# Substitutions in a minibinder against a fungal COQ10 START domain protein

The target is a coenzyme Q-binding protein COQ10 START domain-containing protein from Helotiales, and the sequence used may be one domain of it. The starting design is a helical minibinder of 92 residues. All structures here, and all verdicts on whether binding rises, falls or holds, are computed rather than measured.

Target sequence: MALYPPTTSPHTSPSSPVTSSLVPPIPVPTHGSKGTFAVLSKAIIPATPIEVLTLIRDTNTWPLWNTFCPACVISPRKTPIPKCGDLETGKEGWLELGSEATIDVHMEGDGLVEGSTRSRTQGLVVTRLEKIGEDGRKAFRIAWKGVGYSHWQLHSERVMEMVEVEGGGTDYVCWETFGGMLGSVVKMMVGAQLVDRFGDYSRDLREHFEKAKKGVET

Starting design: HPPTAREEFDQLLQALKDAVPISPSHLARIQELKEEAHAAYLAKAEAIGSGPDEEKAAARLALLRRHQRKFVKKVQPYLKKELRRERRRARQ

Predicted starting complex, target first:
């Protein structure tokens, strides 16, 4: 509970295993508690927290599951990859703390549709990659901020938390907070699309692991 | 060197153009609104004065941000028109 946003947001249930909504701004590592709005999405995922984190970090897999952002190009590093506790680092194509990357963004959710040409690019920097759980409880966080504009113009940061649930699985929570002078324009023009796409992203994660379990069983 | 007020207004317009699609006719009007906001800023900035004084520099910056916000607010009706047009096309 302490690892999640305020309880006024929609919660998942067996009949609604993925939720996504516009909410008041939620604190983020780089930009603090100021912002214009946030998009908050939650899902219960049938995989361990480290498995979910791994799927997100391994950008080589994104074309297979990610309908919102099917591609990511990581820039060559100018600095050594920092150690992140016990987390594995240095794998080719994985997002690391401080990674600079560019992602393809399909606001129509057609990232895996053959022939899709409607995309835009968005730069990012990974700002958090860490274990957040107490002893014996597995929980992880990865966060990245959008780049390309001055903070006062437009800023954004996405936080994803993966927390172990009793009985197995992951309580996945994702939010992105937008701010700056253009924050209200982003909310007005694409807020509803963002809600849909963040929900799709959460659902894509869940469904990837649902398919993987079926494959192992057969 | 720090960007001029004109350069900051130009950068703000570019960020807007990058974030949302805008028809050529609406863009032309938005460019006029940018020029008007920049001119209004300059006219009021004269009363504060120029130079390296930290208090005057902070006042000029606050004034610039105020006029930039007014510009963004004046642009919103045109963006709402773009949004309505996109929603009409999606229903077809």
């Amino acid at each position: 509970m302490a690892l999640y946003p305020p309880t006024t947001s929609p919660h998942t249930s067996p009949s609604s295993p993925v939720t996504s909504s516009l909410v008041p701004p939620i604190p983020v590592p780089t930009h603090g508690s100021k912002g214009t709005f946030a998009v908050l999405s939650k899902a219960i995922i049938p995989a361990t927290p480290i498995e979910v984190l791994t799927l997100i970090r391994d950008t080589n897999t994104w074309p297979l599951w990610n309908t919102f952002c099917p591609a990511c190009v990581i820039s060559p590093r100018k600095t050594p990859i920092p150690k992140c506790g016990d987390l594995e680092t240095g794998k080719e194509g994985w997002l690391e703390l401080g990674s600079e990357a560019t992602i393809d963004v399909h606001m129509e959710g057609d990232g895996l549709v053959e022939g899709s040409t409607r995309s835009r690019t968005q730069g990012l920097v990974v700002t958090r990659l860490e274990k957040i759980g107490e002893d014996g409880r597995k929980a992880f966080r990865i966060a990245w901020k959008g780049v390309g504009y001055s903070h006062w113009q437009l800023h954004s940061e996405r936080v994803m938390e993966m927390v172990e649930v009793e009985g197995g699985g992951t309580d996945y929570v994702c939010w992105e907070t937008f701010g700056g002078m253009l924050g209200s324009v982003v909310k007005m023009m694409v807020g509803a699309q963002l809600v849909d796409r963040f929900g799709d992203y959460s659902r894509d994660l869940r469904e990837h692991f649902e398919k993987a379990k079926k494959g192992v069983e057969t | 060197h720090p960007p001029t007020a004109r350069e900051e207004f130009d950068q703000l317009l570019q960020a807007l153009k990058d974030a949302v699609p805008i028809s050529p006719s609406h863009l032309a009007r938005i460019q006029e609104l940018k020029e008007e906001a920049h001119a209004a800023y300059l006219a009021k900035a004269e009363a504060i004065g120029s130079g390296p004084d930290e208090e005057k520099a902070a006042a000029r910056l606050a004034l610039l941000r105020r006029h930039q916000r007014k510009f963004v607010k004046k642009v919103q009706p045109y963006l709402k028109k773009e949004l309505r047009r996109e929603r009409r096309r999606a229903r077809q």

The binder meets the target with its first and third helices. On helix 1, Glu8 and Leu12 lie against the target's Trp152, Leu12 and Leu16 touch its Leu182, and Ala15 and Asp18 meet its Tyr149, with Asp18 making a hydrogen bond. Val20, in the following loop, reaches the target's Met189.

On helix 3, Arg65, Gln68, Arg69 and Val72 cover the area around the target's Trp152, Met181 and Leu182. Further along, Gln76 hydrogen-bonds to the target's Ser184, while Leu79, Lys80 and Leu83 line its helix around Val185, Met188 and Met189.

Each mutant is made from, and compared with, the best design so far, called the baseline. Throughout, residues numbered above 100 belong to the target and the rest to the binder.

1. As a result of p.Leu12Ile and p.Leu79His, predicted affinity decreases sharply. The mutant cannot be placed reliably on the target, so there are no new contacts to read. In the baseline, Leu12 touches Trp152 and Leu182, and Leu79 touches Val185, Met188 and Met189. Isoleucine branches closer to the backbone and histidine brings polarity to a greasy patch, so either could be responsible.

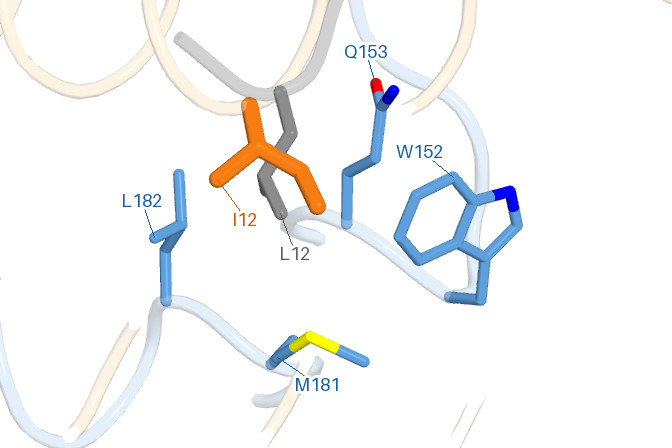
The p.Leu12Ile substitution, laid onto the baseline pose near Trp152 and Leu182, with the old side chain gray, the new one orange and target residues blue. The close-ups each come from a single predicted structure, whose polar contacts are dashed; some don't hold up in repeat predictions, and the text doesn't count them.

2. With p.Leu12Trp and p.Arg65Ala, the modeled affinity of the binder for the target falls steeply. No dependable bound arrangement emerges. Both original residues lean on Trp152, and one becomes much larger while the other shrinks to a methyl group. Crowding at position 12 and lost cover at 65 are both plausible causes.

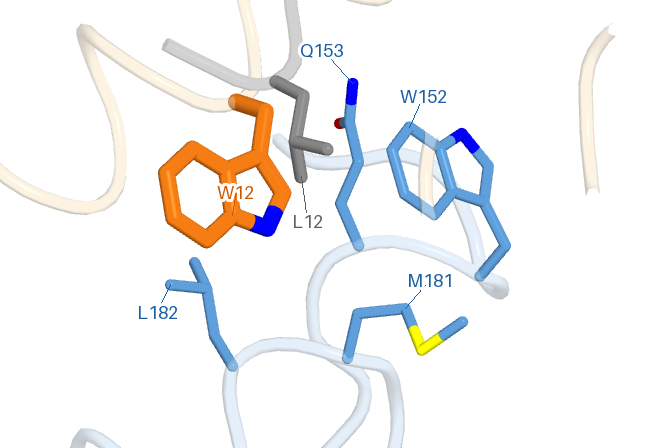
The p.Leu12Trp substitution with the target's Trp152, Gln153, Met181 and Leu182.

3. What is modeled in this case is p.Glu8Arg with p.Gln68Met, and the pair appears to impair binding. Arg8 still touches Trp152, and Met68 keeps the glutamine's contacts with Trp152 and Met181, but Leu12 loses touch with Trp152. The charge reversal or the loss of the amide may shift the fit around that ring, though the contacts do not say which.

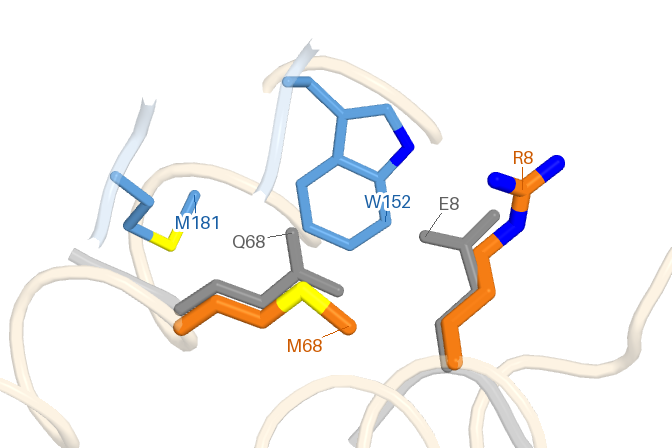
The p.Gln68Met and p.Glu8Arg substitutions beside the target's Trp152 and Met181.

4. The p.Leu12Tyr and p.Lys80Phe variant probably binds the target much worse. Its position on the target is too uncertain to interpret. Aromatic rings replace both the leucine next to Trp152 and Leu182 and the flexible lysine next to Met188. Position 12 may have little tolerance for a new shape, but it has changed only alongside other substitutions.

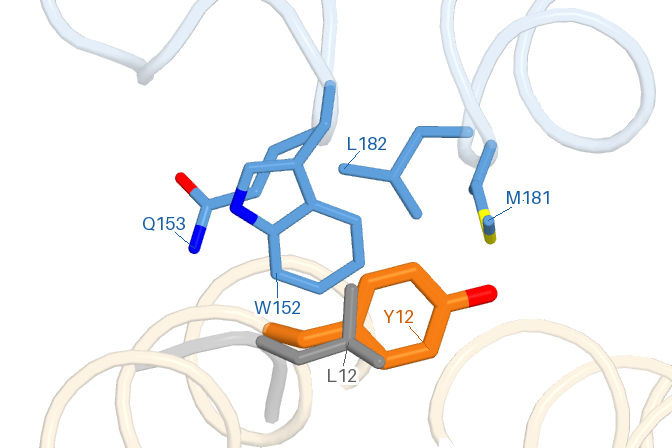
The p.Leu12Tyr substitution with the target's Trp152, Gln153, Met181 and Leu182.

5. As a result of p.Leu16Met and p.Val20Met, predicted affinity holds. Met16 only grazes Leu182, where leucine made firm contact, and Met20 meets Met189 as valine did. Elsewhere, Gln11 gains a hydrogen bond to Gln153 and Arg65 reaches Met181. Flexible, nonpolar side chains seem acceptable at both positions, but the baseline stays.

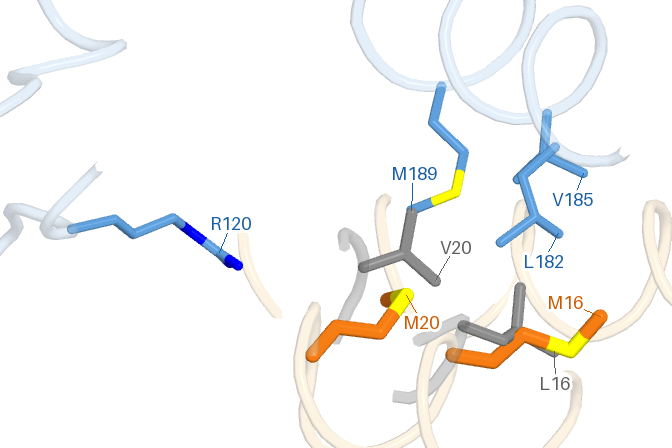
The p.Val20Met and p.Leu16Met substitutions near the target's Leu182, Val185 and Met189.

6. With p.Arg65Thr and p.Leu79Ala, expected affinity falls. Thr65 only brushes Trp152 and Met181, and Ala79 keeps Met189 but gives up Val185 and Met188. Leu12 also loses Trp152, and Leu83 loses Met189. New contacts with Gln153, including hydrogen bonds from Gln68 and the Glu8 backbone, apparently cannot make up for the nonpolar cover lost when both side chains shorten.

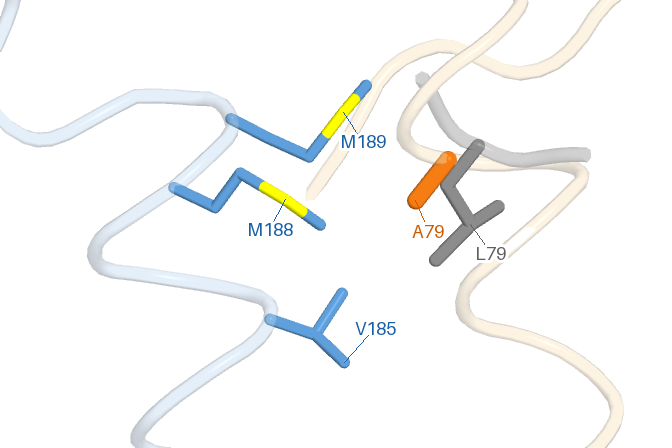
The p.Leu79Ala substitution facing the target's Val185, Met188 and Met189.

7. Here the model carries p.Ala58Glu, which appears to leave binding unaffected. Position 58 is on helix 3 but away from the interface, and neither alanine nor glutamate makes lasting contact with the target. The added charge presumably has nothing there to attract or repel.

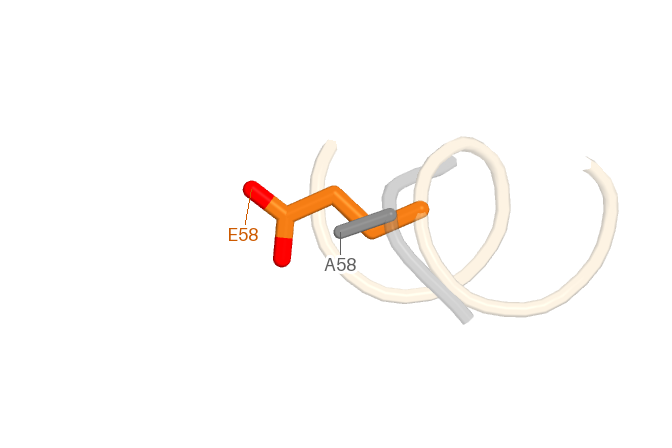
The p.Ala58Glu substitution, with no target residue close enough to draw.

8. The p.Leu83Arg variant probably binds the target about equally well. Leucine touches Met189, whereas arginine lies along both Met188 and Met189 and hydrogen-bonds to the Met188 backbone. Its long carbon stem can stand in for leucine while its tip finds a polar partner. The extra bond brings no clear predicted gain, and the baseline is unchanged.

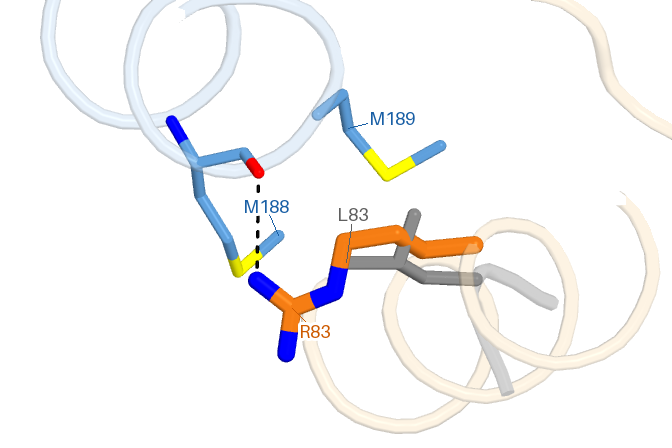
The p.Leu83Arg substitution beside the target's Met188 and Met189.

9. As a result of p.Glu8Gln and p.Arg65Gln, computed affinity is essentially unchanged. Gln8 only skims Trp152 and Gln153, while Gln65 keeps Trp152 and adds Met181. Leu12 trades Trp152 for Gln153, so losing that contact does not always carry a cost. Since alanine and threonine at 65 both appear in poorer mutants, reach may matter more than charge there.

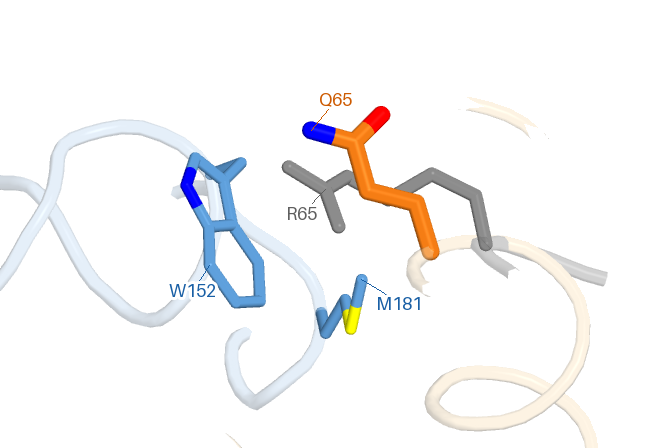
The p.Arg65Gln substitution beside the target's Trp152 and Met181.

10. With p.Leu12Lys and p.Leu16Arg, predicted affinity drops a long way. The model finds no convincing way to seat the binder. Both leucines normally rest against Leu182, and both are replaced by positively charged residues. The likely problem is the cost of taking charges out of water and pressing them against a hydrophobic surface.

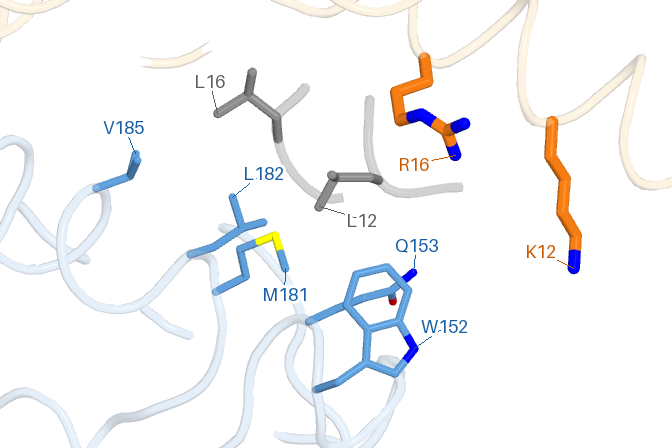
The p.Leu16Arg and p.Leu12Lys substitutions, laid onto the baseline pose near Trp152, Leu182 and Val185.

11. The next model combines p.Glu8Ser and p.Val20Met, which appear to leave binding about the same. The short serine makes only glancing contact with Trp152, and Met20 again touches only Met189. Arg65 gains Met181, while Asp18 loses its hydrogen bond to Tyr149. Neither that bond nor the glutamate at position 8 looks essential.

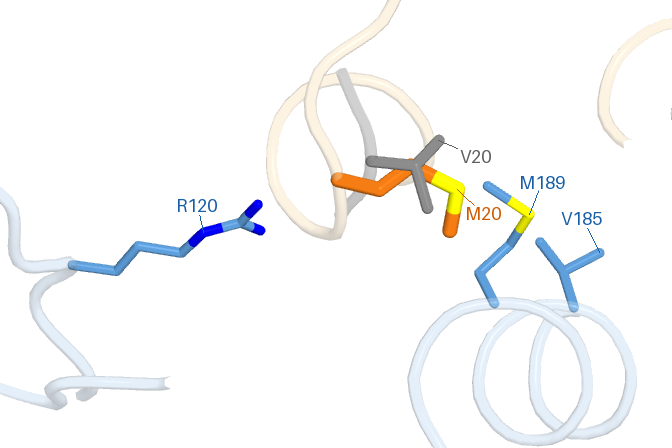
The p.Val20Met substitution with the target's Arg120, Val185 and Met189.

12. The p.Lys56Ala variant binds about as well as the baseline, probably. Neither side chain at this helix 3 position engages the target consistently. Elsewhere, Leu16 and Gln76 pick up Val185, and the Ala19 backbone hydrogen-bonds to Arg120. These distant changes may just be small variations in the modeled pose.

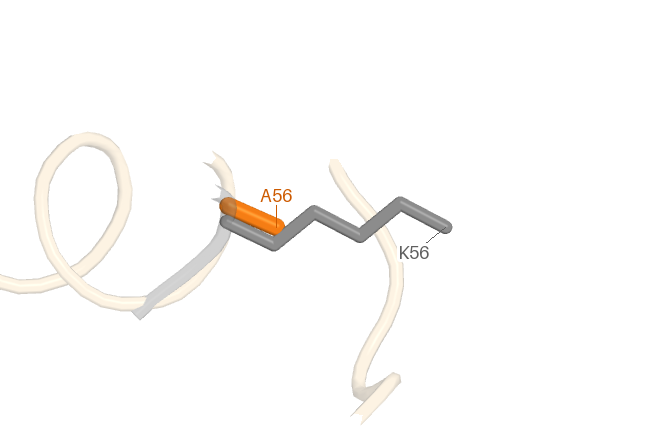
The p.Lys56Ala substitution, with no target residue near enough to show.

13. As a result of p.Leu79Ile, predicted affinity decreases. Isoleucine keeps Met188 and Met189 but misses Val185, and a new contact between Arg65 and Met181 does not offset the change. This substitution stands alone and preserves size and hydrophobicity, which points to shape. Together with the poorer histidine and alanine mutants, it suggests that leucine fits this spot particularly well.

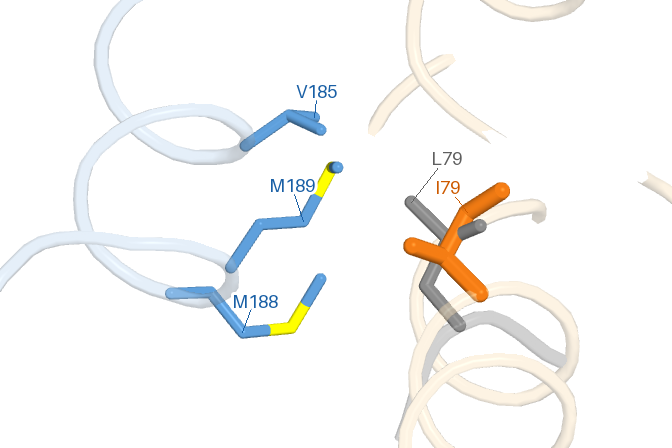
The p.Leu79Ile substitution facing the target's Val185, Met188 and Met189.

14. With p.Val20Leu and p.Gln68Tyr, modeled affinity falls markedly. Leu20 keeps Met189, and Tyr68 retains Trp152 and Met181 while adding a hydrogen bond to Gln153. Glu8 also bonds to Gln153, and Gln11 bonds to the Gly148 backbone and touches Tyr149. However, Leu12 loses Trp152, Val72 loses Met181, and the bond between Asp18 and Tyr149 goes. The bulky tyrosine may disturb its neighbors' fit, although its effect is not isolated.

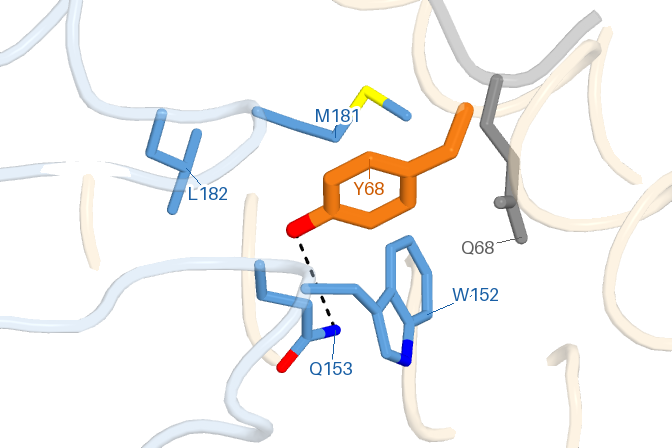
The p.Gln68Tyr substitution among the target's Trp152, Gln153, Met181 and Leu182.

15. What is modeled in this case is p.Val20Trp, and it appears to enhance binding. Valine touches only Met189, whereas tryptophan spans Val185 and Met189. Arg65 gains Met181, while Val72 loses it and Asp18 loses its bond to Tyr149. The broad ring probably covers hydrophobic surface that valine, methionine and leucine do not reach from this loop. This mutant becomes the baseline.

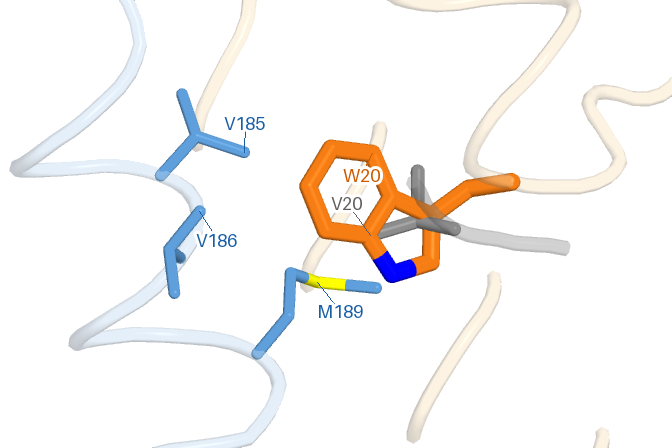
The p.Val20Trp substitution with the target's Val185, Val186 and Met189.

16. The p.Glu8Thr and p.Leu83Arg variant probably binds the target better. Thr8 keeps the contact with Trp152, perhaps helped by its methyl group. Arg83 keeps Met189 and again hydrogen-bonds to the Met188 backbone. Arginine alone made no clear difference on the earlier baseline, so the gain could come from threonine, from the pairing, or from the presence of Trp20. Both substitutions are carried forward.

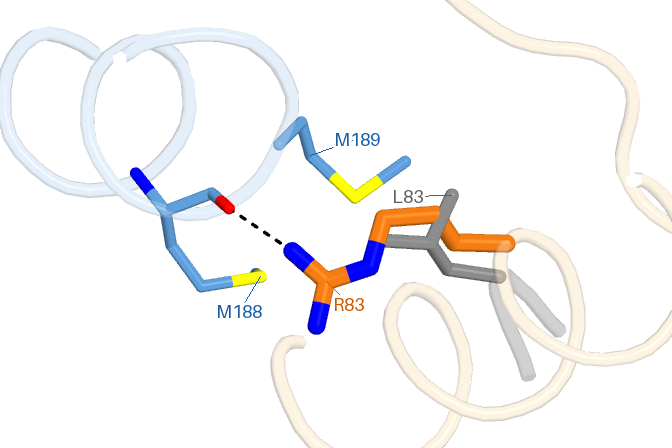
The p.Leu83Arg substitution next to the target's Met188 and Met189.

17. As a result of p.Gln11Ser and p.Ala19Leu, predicted affinity increases. Gln11 only brushes Trp152 and Gln153, whereas Ser11 hydrogen-bonds to Gln153 through both backbone and side chain. Position 19 exchanges a backbone hydrogen bond to Arg120 for nonpolar contact with Tyr149 and Leu154. Leu12 gives up a contact with Met181, and Gln76 its bond to Ser184. The short polar link and the wider hydrophobic cover could each contribute, and both substitutions are kept.

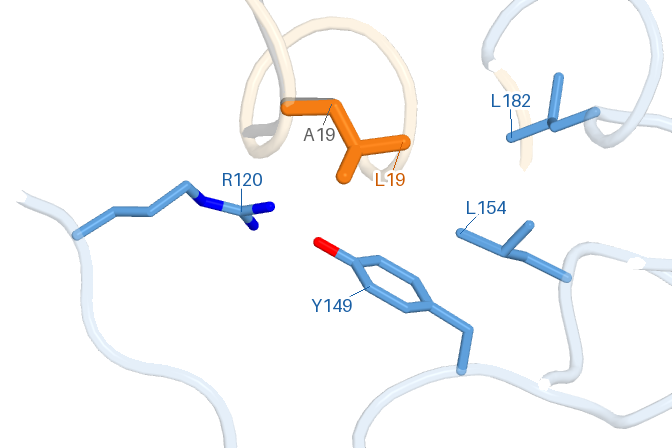
The p.Ala19Leu substitution with the target's Arg120, Tyr149, Leu154 and Leu182.

The best design overall carries p.Glu8Thr, p.Gln11Ser, p.Ala19Leu, p.Val20Trp and p.Leu83Arg. It is predicted to bind far better than the starting design, and its interface is modeled with confidence.

Final design: HPPTARETFDSLLQALKDLWPISPSHLARIQELKEEAHAAYLAKAEAIGSGPDEEKAAARLALLRRHQRKFVKKVQPYLKKERRRERRRARQ

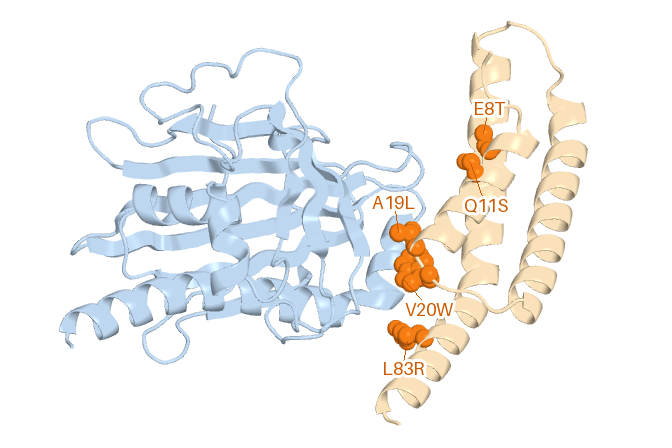
The whole final complex, with the target pale blue, the binder pale orange and the side chains that differ from the start as orange spheres.

For this target, the predictions favor a well-fitted hydrophobic center. That means leucine at binder position 12 against Trp152 and Leu182, a nonpolar residue at 16 against Leu182, and leucine at 79 by Met189. They also favor extending the cover with tryptophan at 20, which finally spans Val185, Val186 and Met189, and, on paired evidence, leucine at 19 against Tyr149 and Leu154.

Around that center, the favored design uses small hydroxyl-bearing residues on helix 1: threonine at 8 beside Trp152 and serine at 11 bonding to Gln153. On helix 3, it keeps longer polar side chains at 65 and 68 over Trp152 and Met181, with arginine at 83 reaching the Met188 backbone. Positions 56 and 58 appear to matter little.

The predictions argue against even a conservative swap to isoleucine at 79. Less directly, since these were tested only in pairs, they discourage charges at 12 and 16, branching near the backbone or aromatic bulk at 12, short side chains at 65, and methionine or tyrosine at 68. Extra hydrogen bonds alone do not reliably raise predicted affinity, and they seem most useful when the nonpolar fit is preserved.